# Designing a minibinder against HypA

The target is the bacterial hydrogenase maturation factor HypA.

Target sequence: MHEVGITRSIIEIAERSARDQGASKILSVTVEIGALSGVMAEAVEFCFEACSCGTFLEGATLIIEQIAGRGRCRECGTEAAIDTFTFACPACGEFALDRLQGDELRIREMEID

Starting binder: GPLRGLEIEITVTAGPSAEELARAQDRADLFVALADNPEYLTDAGLRTLARRLKEFVAYLRENGFEVEARNRPV

Here is the predicted structure of the unmutated complex.
Amino acid sequence: MHEVGITRSIIEIAERSARDQGASKILSVTVEIGALSGVMAEAVEFCFEACSCGTFLEGATLIIEQIAGRGRCRECGTEAAIDTFTFACPACGEFALDRLQGDELRIREMEID
Amino acid sequence: GPLRGLEIEITVTAGPSAEELARAQDRADLFVALADNPEYLTDAGLRTLARRLKEFVAYLRENGFEVEARNRPV
Repeated sequence: MHEVGITRSIIEIAERSARDQGASKILSVTVEIGALSGVMAEAVEFCFEACSCGTFLEGATLIIEQIAGRGRCRECGTEAAIDTFTFACPACGEFALDRLQGDELRIREMEID
Repeated sequence: GPLRGLEIEITVTAGPSAEELARAQDRADLFVALADNPEYLTDAGLRTLARRLKEFVAYLRENGFEVEARNRPV
């Protein structure tokens, strides 16, 4: 399951960043997860609890911000909400959707002490 | 060691509703996924996972689910 590996990567990046900043503690980590990323927020939350035990992240609050999918049709210019199964423009039917957002998978911010 | 004890297959075979059964199996699959990737956990993380798994199975059995757990083929 890729959420386990993703969660481990989040922890490693957060630890490195906190260490580089000389932090004594990480209070929270905010992660953006796009609806089109293929990553389930609930799975990341579950994995974080176990994966953070015994690390610098132990006891830190994980905050997940889910980012809705949005696209724009190159043919008709319509902007629309999209999901992982949206292949054609809902207005004109062309297979011409460009993703404007929804692919996010990144640490947005950390609260350190 | 604890890693070998967490290489079990967990199947939730019955529950109070189809929706609850599906959610319980999804959660069981998350436990298996972590147990299959022990290199991503510290020793403390592995002990926590083992404890939480036992609690999860006990909770399911006490709340109207049927759970089968067995060693997974290597």

Every structure and binding outcome described here is computed rather than measured.

## 1. Leu30 to Ala and Tyr40 to Phe

Leu30, in the binder's first helix, rests against target Met1, Ala43 and Phe46, while its loop residue Tyr40 touches target Val4, Gly5 and Arg8. Do Leu30 to Ala and Tyr40 to Phe make a weaker or stronger binder?

Prediction: Much weaker. No reliable bound arrangement emerges. Lost nonpolar bulk or the missing hydroxyl could be responsible, but the pair does not separate them.

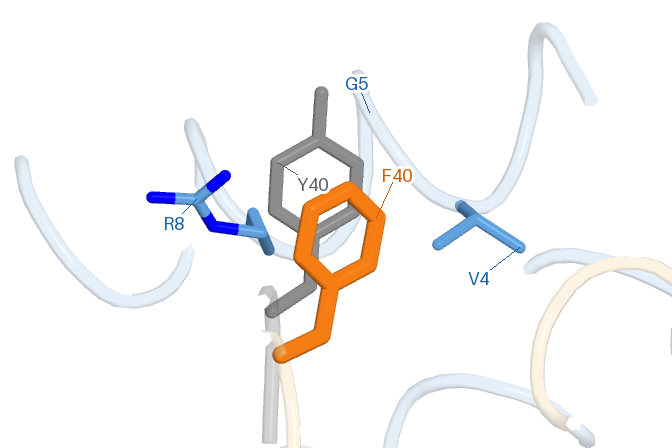
Tyr40 to Phe, with the old side chain gray, the new one orange, and target Val4, Gly5 and Arg8 blue. Only one of the repeated predictions is pictured each time, with dashes for its possible hydrogen bonds; the description keeps to bonds found in a majority of the models.

## 2. Ile10 to Phe

Ile10, in the binder's first strand, makes no consistent target contact. Does Ile10 to Phe lose or gain affinity?

Prediction: Essentially neither. Phenylalanine also stays off the target, which probably explains the indifference. The starting design remains the current lead.

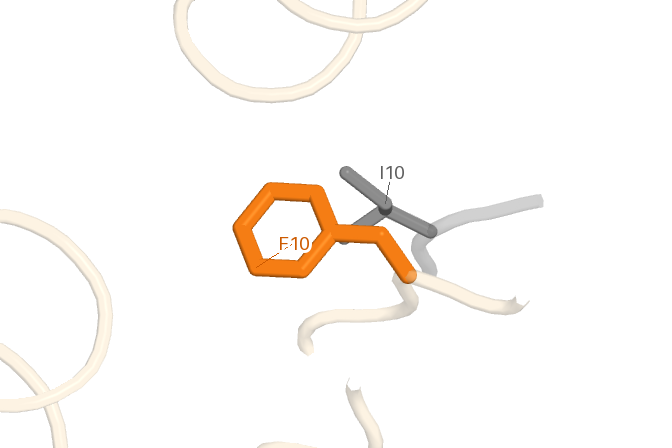
Ile10 to Phe, with no target residue near enough to draw.

## 3. Asp26 to Ile

Imagine changing only Asp26 to Ile, at a first-helix position with no lasting target contact. How does affinity compare?

Prediction: Much higher, and this variant becomes the current lead. Ile26 settles against target Met40, although binder Ala33 loses touch with target Met1. A branched hydrocarbon likely suits methionine better than a carboxylate, which prefers water.

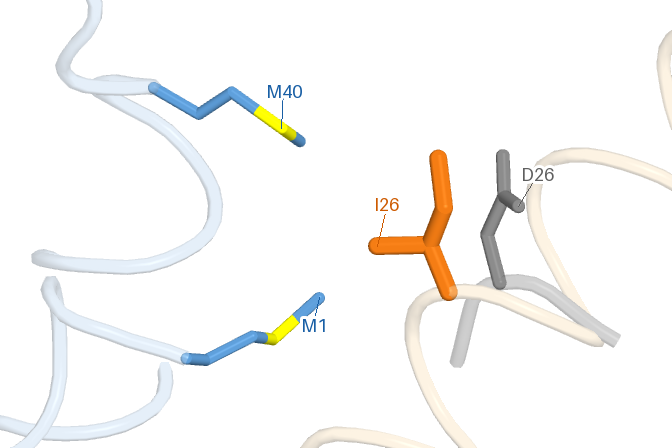
Asp26 to Ile, with target Met1 and Met40.

## 4. Glu39 to Arg

Glu39 sits in a binder loop without a regular target partner. Does Glu39 to Arg weaken or strengthen binding?

Prediction: It weakens binding greatly, leaving the binder's placement uncertain. Reversing the charge might disturb the loop, but the contacts offer no explanation.

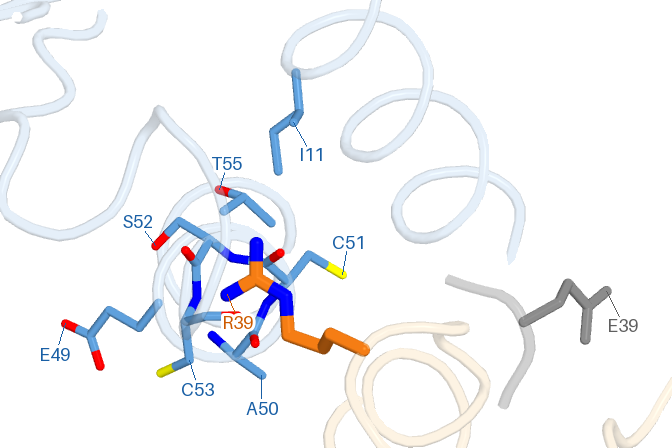
Glu39 to Arg, overlaid on the earlier pose, with target Ile11, Glu49, Ala50, Cys51, Ser52, Cys53 and Thr55.

## 5. Leu30 to Lys and Leu34 to Gln

On the binder's first helix, Leu30 covers target Met1, Ala43 and Phe46, and Leu34 covers target Val4, Phe46 and Cys47. Is affinity lost or gained with Leu30 to Lys plus Leu34 to Gln?

Prediction: A great deal is lost, and no convincing complex forms. Burying charged or polar groups means stripping away their water, a cost this nonpolar patch probably cannot repay.

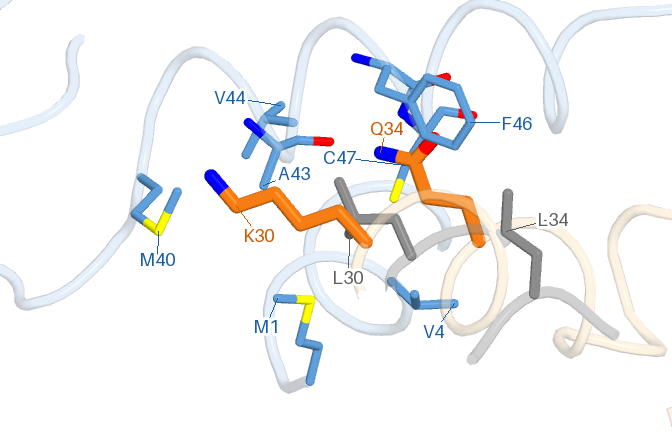
Leu30 to Lys and Leu34 to Gln, overlaid on the earlier pose, with target Met1, Val4, Met40, Ala43, Val44, Phe46 and Cys47.

## 6. Thr48 to Phe and Arg52 to Lys

In the binder's second helix, Thr48 touches target Cys53, and Arg52 forms a salt bridge with target Glu49. Suppose we combine Thr48 to Phe with Arg52 to Lys: where does affinity go?

Prediction: Higher, and both mutations enter the current lead. Phe48 spreads across target Glu49, Ala50 and Cys53, while Lys52 lies against target Phe46 without the salt bridge. Binder Leu49 also reaches Phe46, and binder Ala33 regains target Met1. Broader packing plausibly outweighs the lost charge pair, though neither mutation can take the credit alone.

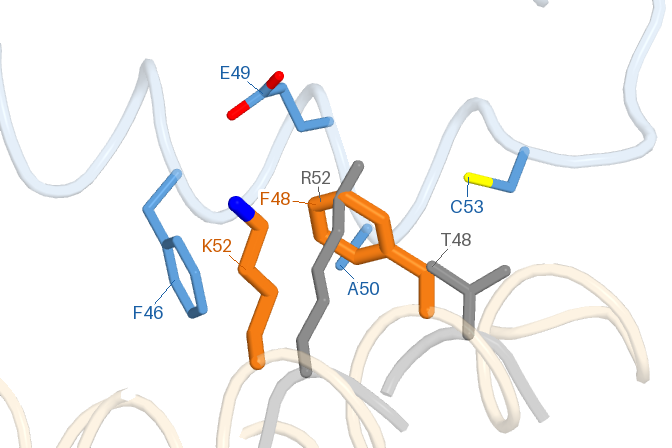
Thr48 to Phe and Arg52 to Lys, with target Phe46, Glu49, Ala50 and Cys53.

## 7. Leu30 to Glu

Binder Leu30 still nestles among target Met1, Ala43 and Phe46. Is the binder weaker or stronger with only Leu30 to Glu?

Prediction: Far weaker, with no dependable docking. This isolates position 30 and suggests that its hydrophobic surroundings cannot accommodate a buried negative charge.

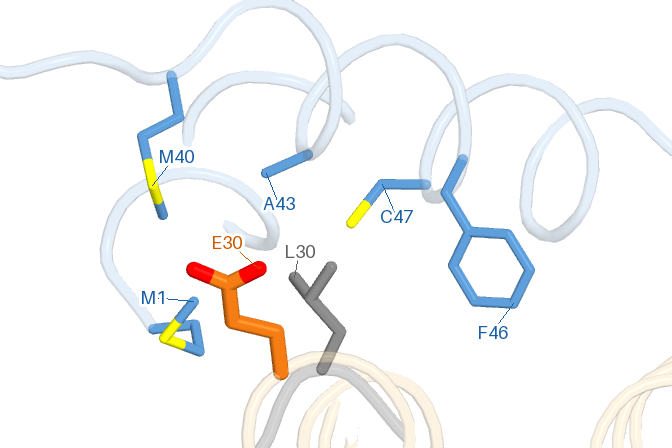
Leu30 to Glu, overlaid on the earlier pose, with target Met1, Met40, Ala43, Phe46 and Cys47.

## 8. Arg27 to Glu

Arg27, in the binder's first helix, leans on target Phe46. Does Arg27 to Glu cost affinity or add it?

Prediction: It costs affinity. Glu27 keeps no stable target contact. Arginine's long, positive side chain is probably a better neighbour for an aromatic ring than a shorter, negative one.

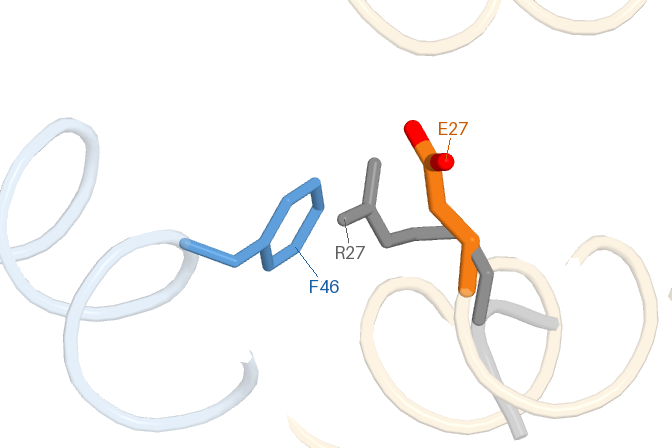
Arg27 to Glu, with target Phe46.

## 9. Asn71 to Glu

Picture the current lead with just Asn71 to Glu, at a second-strand position with no persistent target contact. How does its affinity compare?

Prediction: Higher, so the mutation is kept. Glu71 finds no target partner either, and binder Ala33 loses its contact with target Met1. The contacts do not explain this gain.

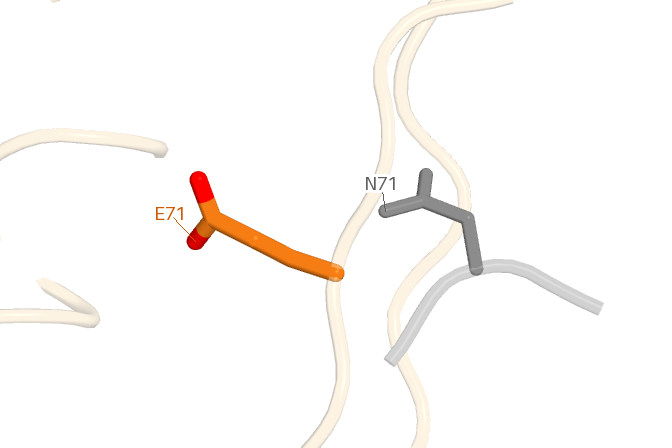
Asn71 to Glu, with the old binder overlaid on the new pose and no target residue near enough to draw.

## 10. Leu30 to Gln and Leu34 to Met

Binder Leu30 and Leu34 share target Phe46, with the former also on Met1 and Ala43 and the latter on Val4 and Cys47. Do Leu30 to Gln and Leu34 to Met loosen or tighten binding?

Prediction: They loosen it severely, and the binder cannot be placed with confidence. Methionine remains hydrophobic, so the polar glutamine is the likelier cause, although its effect is not isolated.

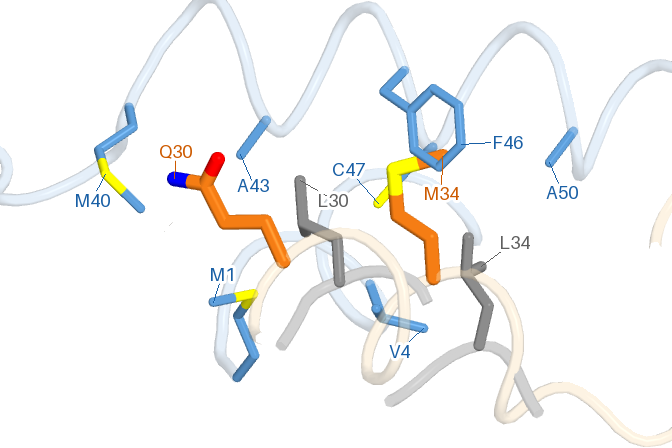
Leu30 to Gln and Leu34 to Met, overlaid on the earlier pose, with target Met1, Val4, Met40, Ala43, Phe46, Cys47 and Ala50.

## 11. Tyr40 to Gln

The binder's loop residue Tyr40 now lies against target Val4 and Arg8. Does Tyr40 to Gln gain or lose affinity?

Prediction: It loses affinity. Gln40 keeps those neighbours and even adds a hydrogen bond to Arg8. That bond, which must compete with water, apparently cannot replace the broad surface of a ring.

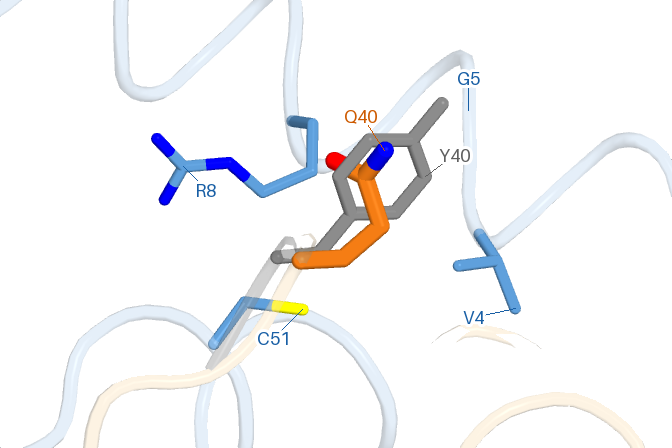
Tyr40 to Gln, with target Val4, Gly5, Arg8 and Cys51.

## 12. Asn37 to Tyr and Leu49 to Ile

The binder's loop residue Asn37 grazes target Val4, and Leu49 in its second helix meets target Phe46. Imagine Asn37 to Tyr together with Leu49 to Ile: what happens to affinity?

Prediction: It falls below the current lead's. Tyr37 makes no lasting contact, and Ile49 touches target Ala50 instead of Phe46. Leaving that ring may matter, but either mutation could be responsible.

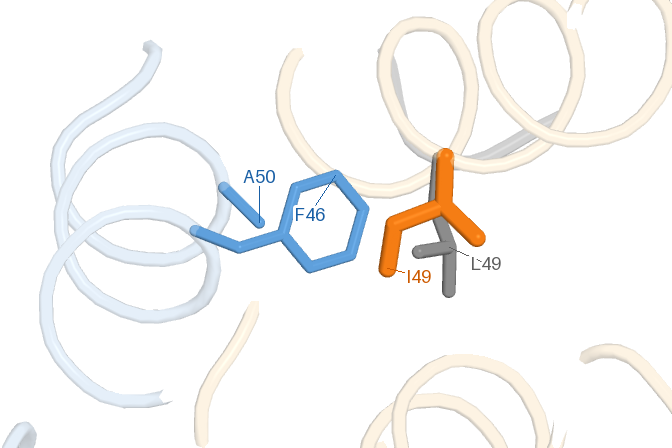
Leu49 to Ile, with target Phe46 and Ala50.

## 13. Phe31 to Trp and Asn37 to Val

Phe31, in the binder's first helix, presses against target Phe46, while binder Asn37 only brushes target Val4. Is binding weaker or stronger after Phe31 to Trp and Asn37 to Val?

Prediction: Much weaker, with no trustworthy bound structure. The larger ring may crowd the interface, or valine may distort the loop. This variant cannot distinguish the two.

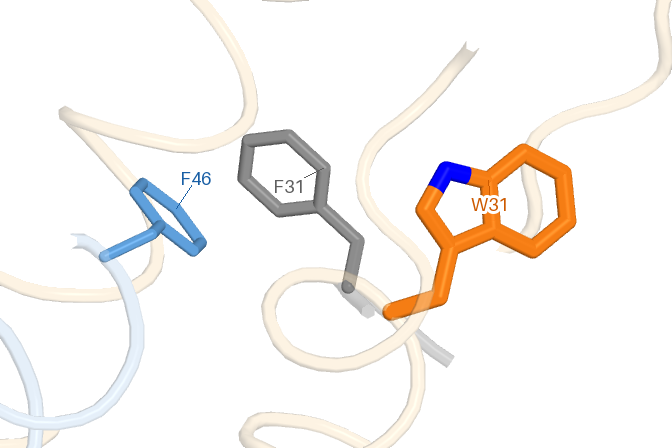
Phe31 to Trp, overlaid on the earlier pose, with target Phe46.

## 14. Leu41 to Phe

The binder's loop residue Leu41 fits against target Ala50 and Cys51. Does Leu41 to Phe bring a loss or a gain in affinity?

Prediction: A large loss. Phe41 touches the same residues, so the contacts alone do not explain it. Perhaps a rigid, flat ring fits this spot less well than leucine.

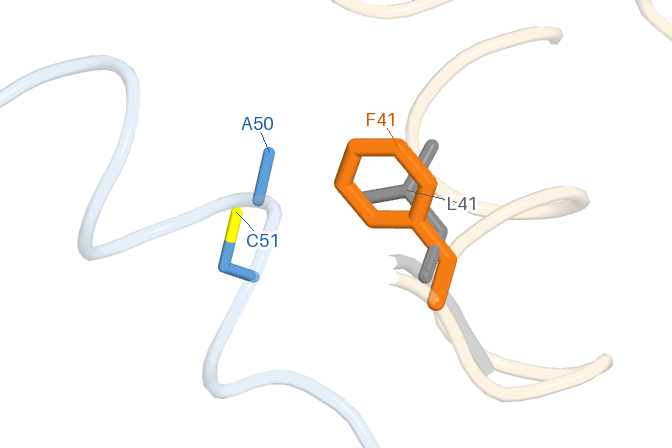
Leu41 to Phe, with target Ala50 and Cys51.

## 15. Thr42 to Phe

Thr42, in the binder's loop, hydrogen-bonds to the backbone of target Cys53 and touches target Gly54. If the only difference is Thr42 to Phe, how does affinity compare?

Prediction: Far lower. Phe42 meets target Thr55 instead, and binder Lys52 leaves target Phe46. Exchanging a small, hydrogen-bonding residue for a bulky ring probably removes an anchor that positions the binder.

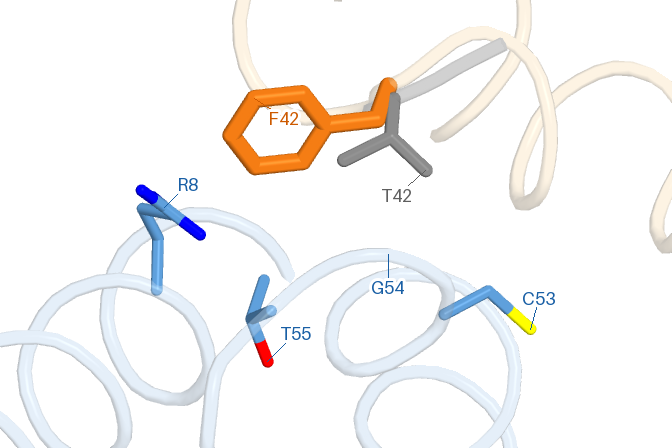
Thr42 to Phe, with target Arg8, Cys53, Gly54 and Thr55.

## 16. Ala44 to Leu

Ala44, in the binder's second helix, touches target Cys53. Does Ala44 to Leu make a weaker or stronger binder?

Prediction: Roughly an equivalent one, so the current lead keeps alanine. Leu44 reaches target Gly54 as well as Cys53. There seems to be room here, but little reward for filling it.

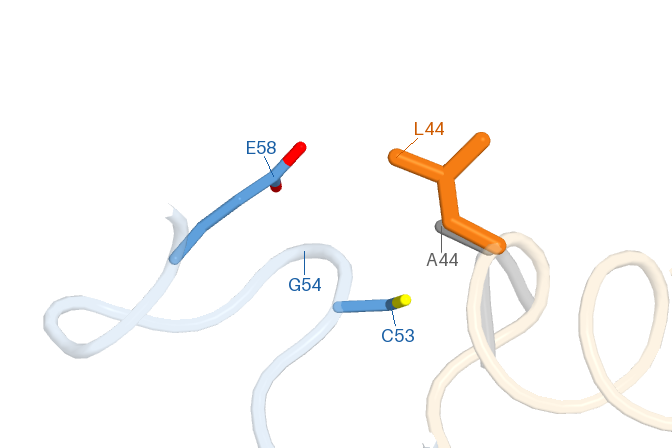
Ala44 to Leu, with target Cys53, Gly54 and Glu58.

## 17. Leu30 to Gln and Tyr40 to Arg

Binder Leu30 contacts target Met1, Ala43 and Phe46, and binder Tyr40 contacts target Val4 and Arg8. Is affinity gained or lost with Leu30 to Gln plus Tyr40 to Arg?

Prediction: Lost, by a wide margin, and the binding geometry becomes uncertain. Glutamine brings polarity to a hydrophobic patch, and arginine may repel target Arg8. Either or both could contribute.

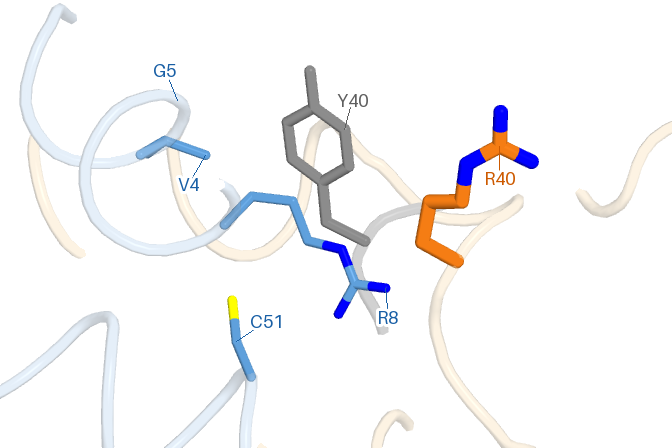
Tyr40 to Arg, overlaid on the earlier pose, with target Val4, Gly5, Arg8 and Cys51.

## 18. Phe31 to Ala

Consider Phe31 to Ala alone, where the binder's first helix meets target Phe46. How does affinity compare with the current lead's?

Prediction: Much lower. Ala31 scarcely reaches Phe46, and binder Lys52 loses its contact there too. The Phe31 ring likely both covers the target and supports neighbouring packing.

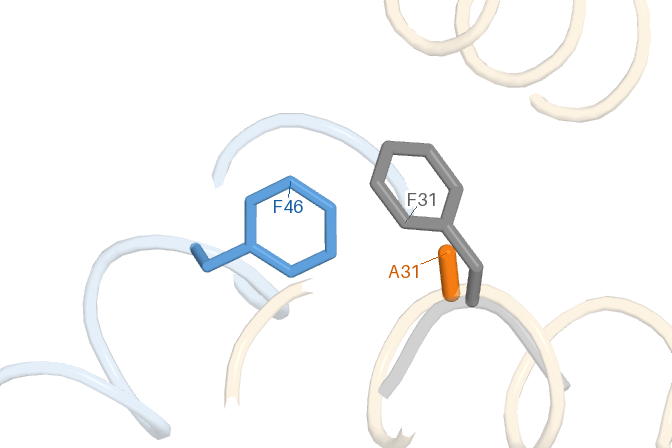
Phe31 to Ala, with target Phe46.

## What HypA wants from a binder

The best design carries Asp26 to Ile, Thr48 to Phe, Arg52 to Lys and Asn71 to Glu. It is predicted to bind far better than the start, with a confidently modelled interface.

Final binder: GPLRGLEIEITVTAGPSAEELARAQIRADLFVALADNPEYLTDAGLRFLARKLKEFVAYLRENGFEVEARERPV

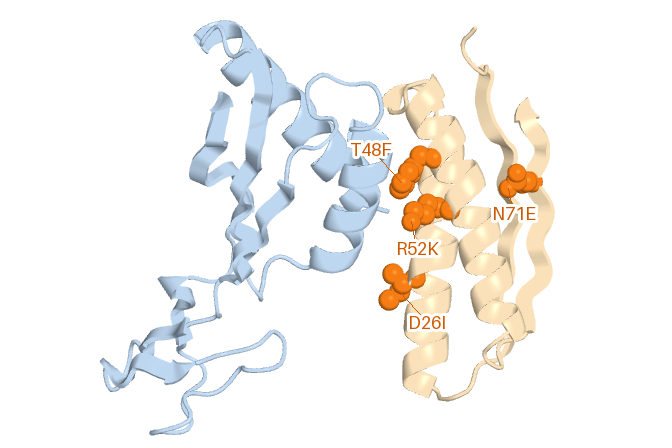
The final complex, with the target pale blue, the binder pale orange and the mutated side chains as orange spheres.

The predictions favor close, largely hydrophobic packing around target Phe46, supplied by binder Leu30, Phe31, Leu34 and Leu49 and flanked by the long, positive Arg27 and Lys52. They favor extending that surface with Ile26 toward target Met40, and with Phe48, tested only alongside Lys52, toward target Ala50 and Cys53. In the binder's loop, they prefer aromatic Tyr40, aliphatic Leu41 and small, hydrogen-bonding Thr42. Glutamate is favored at binder positions 39 and 71, for reasons the contacts do not reveal.

The predictions argue against negative charge at binder positions 27 and 30, shrinking Phe31, and placing bulky rings at 41 or 42. Above all, they favor keeping Leu30, since every variant that replaces it, alone or in a pair, is expected to bind far more weakly.